Antibody Fv variants against a Parasphingorhabdus VOC family protein

The target was a VOC family protein from Parasphingorhabdus, or possibly one domain of it.

Target sequence: MITGLHHVQLAMPEAGEEQAREFYSELLDIPERTKPATLQANGGCWFEKEQVRVHLGIERDFRPAKKAHPAFQASDFHNLMEKLKNAGYRIQSAEPVDHHSRFFVNDPFGNRIEFINAESEF

Starting Fv, with the heavy chain (HC) and light chain (LC) each numbered sequentially: VH: QVQLVQSGAEVKKPGASVKVSCKASGYKFLFRRINWVRQAPRQGLEWMGMIIPLIDEARYAQKFKDRVTMTRDTSTSTVYMELSSLRSEDTAVYYCARLFLLSDEDGSDYWGQGTLVTVSS VL: DIVMTQTPLSLSVTPGQPASISCRSSESLKEIAGLTFLYWYLHKPGQPPQLLIYLVSNRASGVPDRFSGSGSGTDFTLKISRVEAEDVGVYYCMQDEDNTITFGGGTKVEIK

Backbone model:
Amino acid sequence: MITGLHHVQLAMPEAGEEQAREFYSELLDIPERTKPATLQANGGCWFEKEQVRVHLGIERDFRPAKKAHPAFQASDFHNLMEKLKNAGYRIQSAEPVDHHSRFFVNDPFGNRIEFINAESEF
Amino acid sequence: QVQLVQSGAEVKKPGASVKVSCKASGYKFLFRRINWVRQAPRQGLEWMGMIIPLIDEARYAQKFKDRVTMTRDTSTSTVYMELSSLRSEDTAVYYCARLFLLSDEDGSDYWGQGTLVTVSS
Amino acid sequence: DIVMTQTPLSLSVTPGQPASISCRSSESLKEIAGLTFLYWYLHKPGQPPQLLIYLVSNRASGVPDRFSGSGSGTDFTLKISRVEAEDVGVYYCMQDEDNTITFGGGTKVEIK
């Protein structure tokens, strides 16, 4: 039986690691984790904070999905949204789900990312 | 300590160009946009545009889009505003500014000291 | 570009009396996840503009509680409950929607 979501796998083009670190580690505060030695030759970056695990793998001829995306729960939701806006990311509005506000951002590679306010709107 | 330091005053003739610099320090330069705002004598504040250093993109006010170019140099943490085809009505003080965000612990905007550009024949 | 129209253009106020400044946008400002990106500034000669109110109704650090902001959609208001001599200057509304900023035309506040 499935007991939980272990991680999400996203992709990026070759040489995307520094942009990934700037977005996922610096802006989103998900620290980079060293990949296991057996996987380091594949390139890419892993980001982990508590139960949040995001892997960025290198994909030759990378093209982001237009609809498929992960969704992250966020604390300090409005601070995060404004931080992303000021860093130049377009904040895409969406209707709340189950009384939780949310928005979308495309990461540096065009991957669609959803953010959901961890706190209910009432 | 966040600081924005602008280049000095300039005197230009009509038809020339001016390039004003704004050197940023005390924060992570790539992660904050920088705005350019001017004020002509006896006029209001006028937003000219912004540079978004992380993605190397600028956004321009419609009024200026055909005459202004905003750029950045990440190695020196400096942004530039270049205004071409100068006219006498472009005489103004030009400011660079990093505007407040909710996450800012000090609760402040940061503005450069201003650069007077005088356009006269 | 969203046009911000302020009224009145100037205001002469007896000290201790209230003042009210209107700002109207040419388009309804979006509410993005509960936030509207509408700001108020005070500009005094020889100084950079000073932030007074952020996100419609929140006072910036060090701003006295006699200043308040309100509004939604196309109509926004700055109120000063009791005008003091230090409040003299030009007040601007500003919107920051979609990384395209516009200022209102300004309202000059003077003491009688």

All structures and changes in binding described here were predicted by a computational model, and none was measured.

1. The first trial made the substitution HC Leu101→Met in CDR-H3, where the leucine rested against target Glu82 and Asn86. The variant came out ahead of the starting design in the prediction and became the baseline. Methionine kept both contacts and also reached Lys83 on the same target helix. Its longer, unbranched side chain probably covered more of the helix surface while remaining nonpolar.

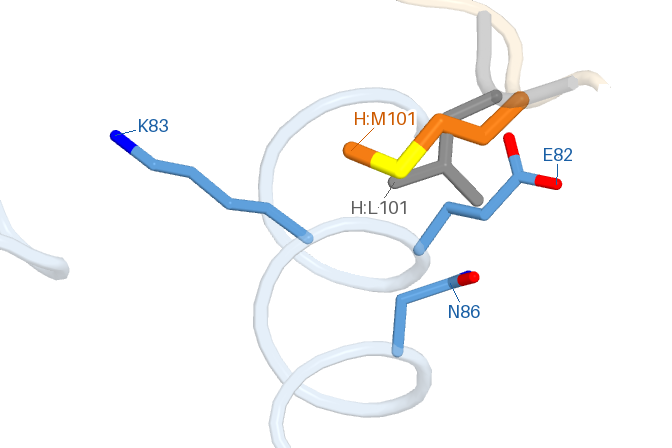
HC Leu101→Met is shown with the old side chain in gray, the new one in orange, and target Glu82, Lys83 and Asn86 in blue. Each close-up shows one of several predicted models, with close polar atoms joined by dashes; the discussion ignores those that don't recur across predictions.

2. LC Asp96→Gln altered a CDR-L3 residue that held target Lys85 through a salt bridge and a backbone hydrogen bond. The substitution was predicted to be deleterious and was dropped. Glutamine preserved the hydrogen bond but lost the salt bridge, and LC Asn99 lost its hydrogen bond to the Lys85 backbone. New backbone hydrogen bonds linking HC Phe31 and HC Arg33 to target Asn86 apparently could not make up for removing the lysine's charged partner.

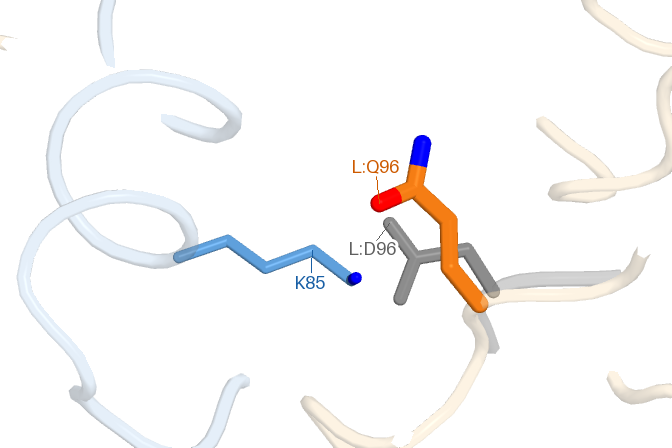
LC Asp96→Gln is shown beside target Lys85.

3. This trial combined LC Tyr39→Trp with LC Asp96→Asn. The tyrosine, in CDR-L1, only grazed target Glu82, while the aspartate paired with target Lys85. By the model, the variant was far less likely to bind, and the baseline stood. The complex could not be placed reliably, so there were no new contacts to inspect. Asparagine resembles aspartate in size but lacks its charge, and tryptophan may have crowded its neighbours, but the two effects were not separated.

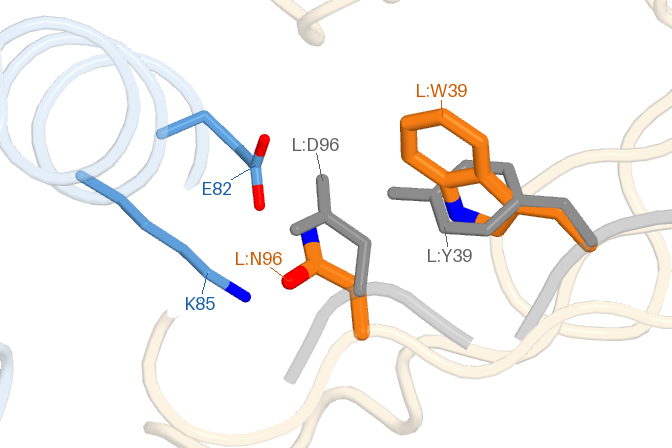
LC Tyr39→Trp and LC Asp96→Asn are shown with target Glu82 and Lys85.

4. LC Leu35→Thr replaced a CDR-L1 leucine that lay against target His78 and Met81. The result was inferior by the score and was not kept. Threonine still touched Met81 and now formed a hydrogen bond to His78. Elsewhere, the backbones of HC Arg33 and target Asn86 gained a hydrogen bond, and HC Ile52 lost contact with target Ala87. Leucine's larger nonpolar surface probably suited this patch better, since an interface hydrogen bond often does little more than replace one made with water.

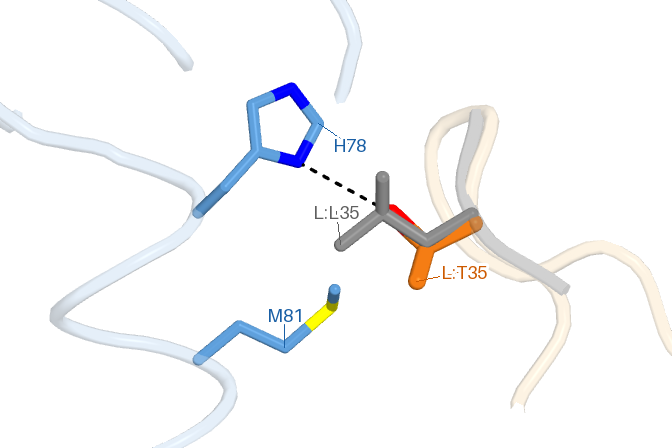
LC Leu35→Thr is shown with target His78 and Met81.

5. LC Leu35→Asn was paired with LC Asn99→Glu. The leucine covered target His78 and Met81, and the CDR-L3 asparagine formed a hydrogen bond to the backbone of target Lys85. Together the substitutions were expected to hurt binding greatly, and both were discarded. No dependable structure of the complex emerged. A polar amide may have fitted the leucine's site poorly, and charged glutamate cannot donate a side-chain hydrogen bond as asparagine can, so either change could have contributed.

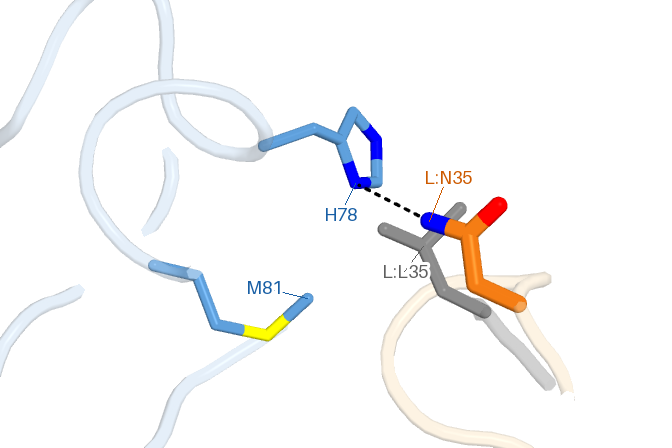
LC Leu35→Asn is shown with target His78 and Met81.

6. HC Ser103→Arg changed a CDR-H3 serine that lightly brushed target Asn79. The variant came out behind in the prediction, so serine stayed. Arginine made a backbone hydrogen bond with target Glu82, and HC Met101 gained contact with target Lys85. However, the hydrogen bonds from HC Leu102 to Glu82 and from HC Arg33 to target Asn86 disappeared, as did the contact between LC Leu35 and target His78. Accommodating the long side chain seems to have disturbed both antibody chains.

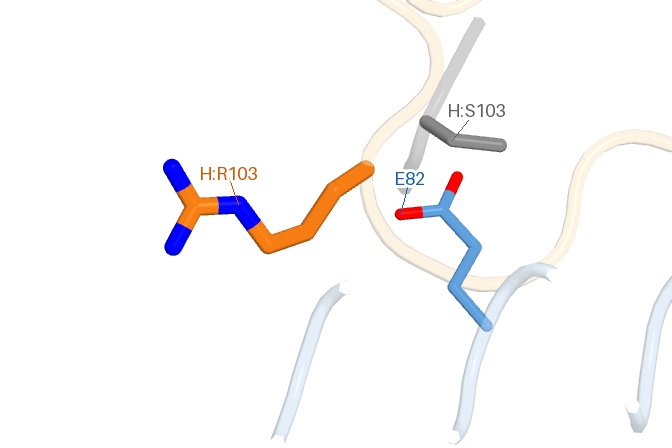
HC Ser103→Arg is shown near target Glu82, with the old binder superimposed on the new pose.

7. LC Leu35→Gly was tested alone, at the position that contacted target His78 and Met81. It was predicted to be strongly deleterious, and the baseline was retained. The model found no convincing arrangement of the complex. Glycine presumably left the patch uncovered and may also have loosened CDR-L1. The milder penalty for threonine, which still reached Met81, fitted the view that side-chain packing mattered here.

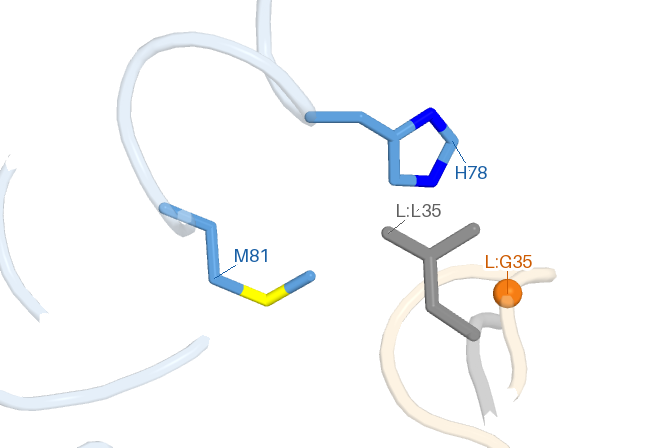
LC Leu35→Gly is shown with target His78 and Met81.

8. LC Phe37→Leu and LC Asp96→Thr both changed partners of target Lys85: the CDR-L1 ring lay against the lysine, and the aspartate balanced its charge. This variant was far inferior by the score and was set aside. Its binding geometry was too uncertain to interpret. Threonine could not form the salt bridge, and leucine may have offered the lysine a poorer surface than a flat ring, although the cost of losing the ring was not isolated.

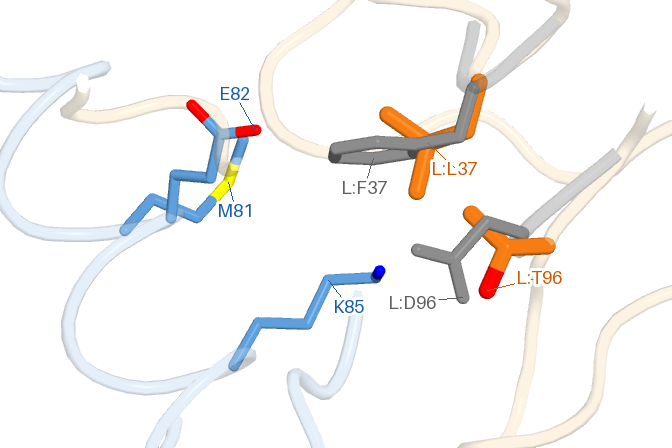
LC Phe37→Leu and LC Asp96→Thr are shown with target Met81, Glu82 and Lys85, the variant superimposed on the earlier design's pose.

9. HC Lys28→Tyr was combined with HC Leu102→Ser. In the baseline, the CDR-H1 lysine had no consistent target contact, whereas the CDR-H3 leucine pressed against target Glu82 and made a backbone hydrogen bond to it. The pair was expected to hurt and was not carried forward. Tyrosine likewise found no lasting partner. Serine kept the backbone bond and exchanged the packing for another hydrogen bond to Glu82. Elsewhere the changes were mixed: among them, HC Leu54 gained contact with target Tyr89, while LC Asn99 lost its bond to target Lys85. The lost leucine packing was a plausible cause, but neither substitution was tested alone.

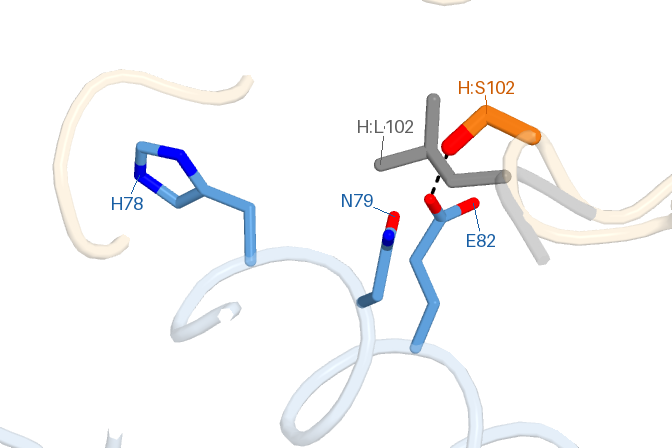
HC Leu102→Ser is shown with target His78, Asn79 and Glu82.

10. This trial introduced HC Leu54→Asp and HC Ser103→Asp. The CDR-H2 leucine sat against target Glu22 and Leu27, and the serine just reached target Asn79. The variant came out far behind in the prediction, leaving the baseline in place. No trustworthy pose was obtained. A carboxylate at HC position 54 could have repelled Glu22 and given up nonpolar contact with Leu27, though the other aspartate may have shared responsibility.

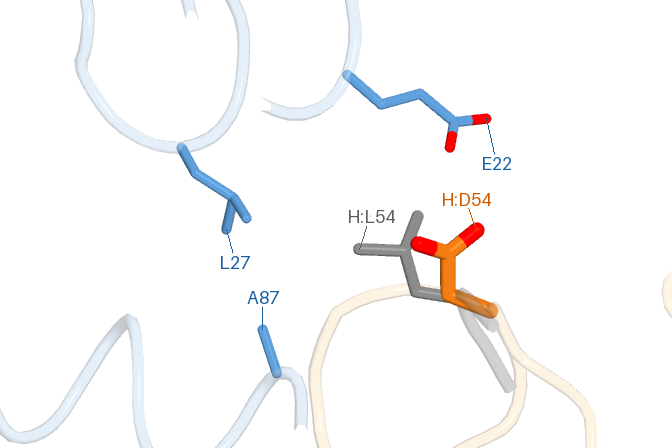
HC Leu54→Asp is shown with target Glu22, Leu27 and Ala87.

11. HC Ser108→Thr came together with LC Ile32→Met. The CDR-H3 serine had no regular contact with the target, while the CDR-L1 isoleucine touched target Met81, Ile91 and Ser93. The combination was predicted to be beneficial, and both substitutions entered the baseline. Threonine also made no sustained contact. Methionine lay against target Met81, Lys85 and Ile91, and neighbouring LC Ala33 gained a backbone hydrogen bond to Ser93. The flexible methionine may have let the loop settle more closely, but an indirect contribution from threonine could not be excluded.

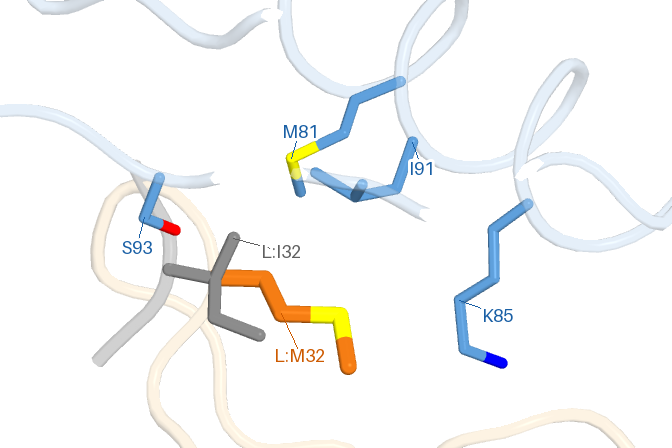
LC Ile32→Met is shown with target Met81, Lys85, Ile91 and Ser93.

12. HC Ile55→Phe replaced a CDR-H2 residue in marginal contact with target Glu22, Ala87 and Gly88. By the model, the variant was more likely to bind, and it became the baseline. Phenylalanine settled against Gly88 and Tyr89 in a target loop. HC Lys28 also gained a salt bridge with target Glu26, and HC Phe31 gained contact with target Glu22 and Leu27. In exchange, HC Ile52, HC Leu54 and LC Met32 lost contact with target Ala87, Leu27 and Lys85, respectively. Glycine leaves the backbone accessible to a flat ring, which may explain the preference, although the shifts elsewhere could also have mattered.

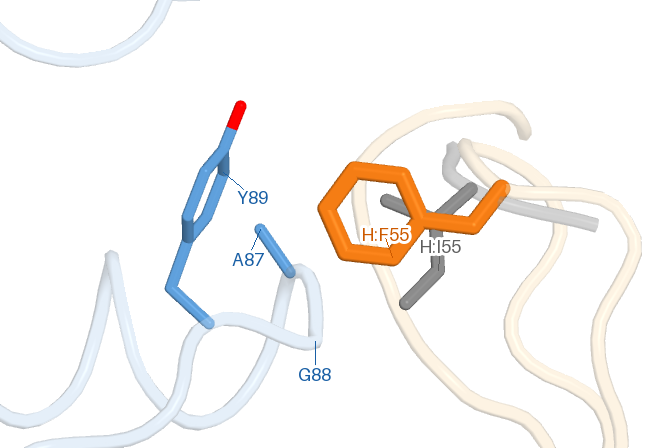
HC Ile55→Phe is shown with target Ala87, Gly88 and Tyr89, the old binder superimposed on the new pose.

13. HC Arg32→Tyr changed a CDR-H1 arginine that only skimmed target Asn86. It was inferior by the score, so arginine was kept. Tyrosine touched Asn86 just as lightly, and HC Ser103 lost contact with target Asn79. These small differences did not clearly explain the result.

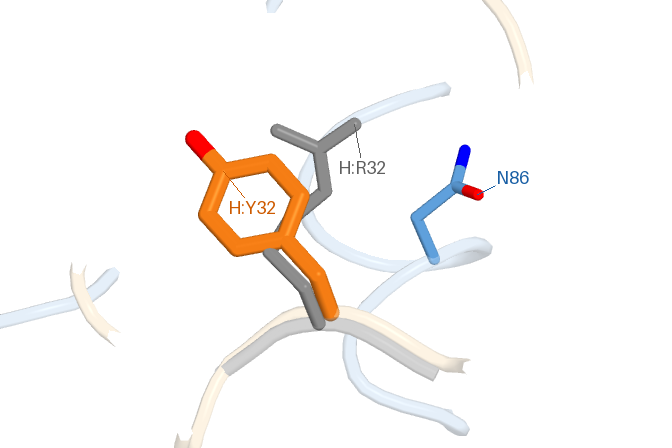
HC Arg32→Tyr is shown beside target Asn86.

14. HC Ile52→Asn was tested with LC Asp96→Asn. The CDR-H2 isoleucine rested on target Gly88, and the aspartate formed the salt bridge with target Lys85. The model rated the variant much less likely to bind, and it was not adopted. Without a reliable pose, the cause could only be inferred: the pair removed both a nonpolar side chain at the target loop and the charge facing the lysine. Every variant lacking LC Asp96 had fallen behind, though only the glutamine trial isolated that position.

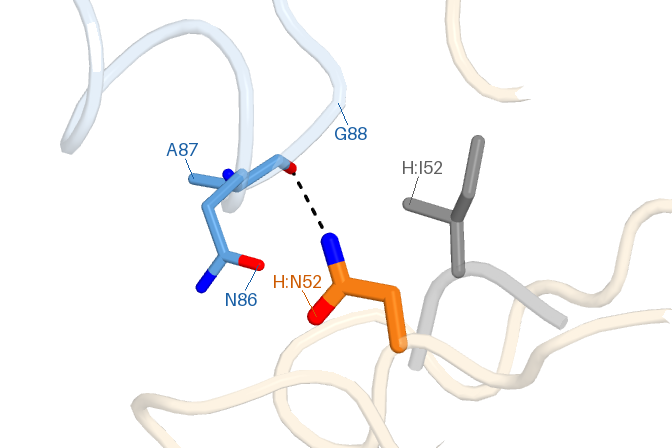
HC Ile52→Asn is shown with target Asn86, Ala87 and Gly88.

The best design overall came from trial 12 and carried HC Ile55→Phe, HC Leu101→Met, HC Ser108→Thr and LC Ile32→Met. It came out far ahead of the starting design in the prediction, with a confidently modelled interface.

Final sequence: VH: QVQLVQSGAEVKKPGASVKVSCKASGYKFLFRRINWVRQAPRQGLEWMGMIIPLFDEARYAQKFKDRVTMTRDTSTSTVYMELSSLRSEDTAVYYCARLFMLSDEDGTDYWGQGTLVTVSS VL: DIVMTQTPLSLSVTPGQPASISCRSSESLKEMAGLTFLYWYLHKPGQPPQLLIYLVSNRASGVPDRFSGSGSGTDFTLKISRVEAEDVGVYYCMQDEDNTITFGGGTKVEIK

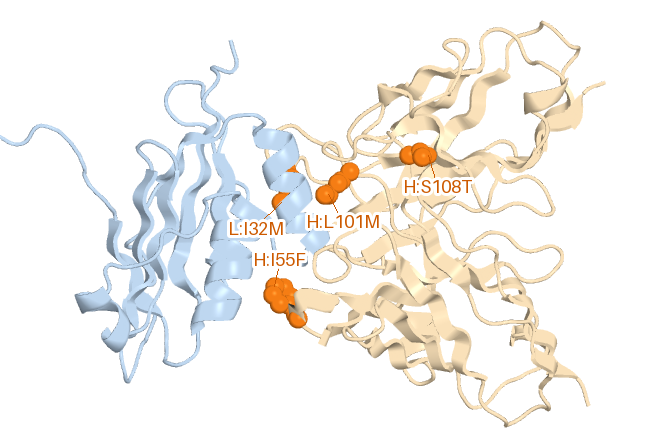
The whole final complex is shown with the target in pale blue, the binder in pale orange, and the side chains that differ from the start as orange spheres.

Against this target, the predictions favored broad nonpolar coverage around a well-placed charge pair. That pair joined LC Asp96 to target Lys85, with the aromatic LC Phe37 alongside. On the same target helix, the preferred residues were a long, flexible methionine at HC 101 and a leucine at LC 35 over target His78 and Met81. HC Leu102 and LC Met32 extended this coverage, though their support came only from paired substitutions. At the target loop containing Gly88 and Tyr89, the predictions favored an aromatic ring at HC 55, next to the nonpolar HC Ile52 and HC Leu54. HC Lys28 and HC Phe31 at target Glu26, and HC Arg33 at target Asn86, also formed part of the modelled interface, but none was varied alone.

The predictions argued against neutralizing LC Asp96, exchanging nonpolar interface residues for small or polar ones, placing a bulky arginine at HC 103, or replacing HC Arg32 with tyrosine. Variants that traded packing for a new hydrogen bond were predicted to bind less well than those that kept the surface covered.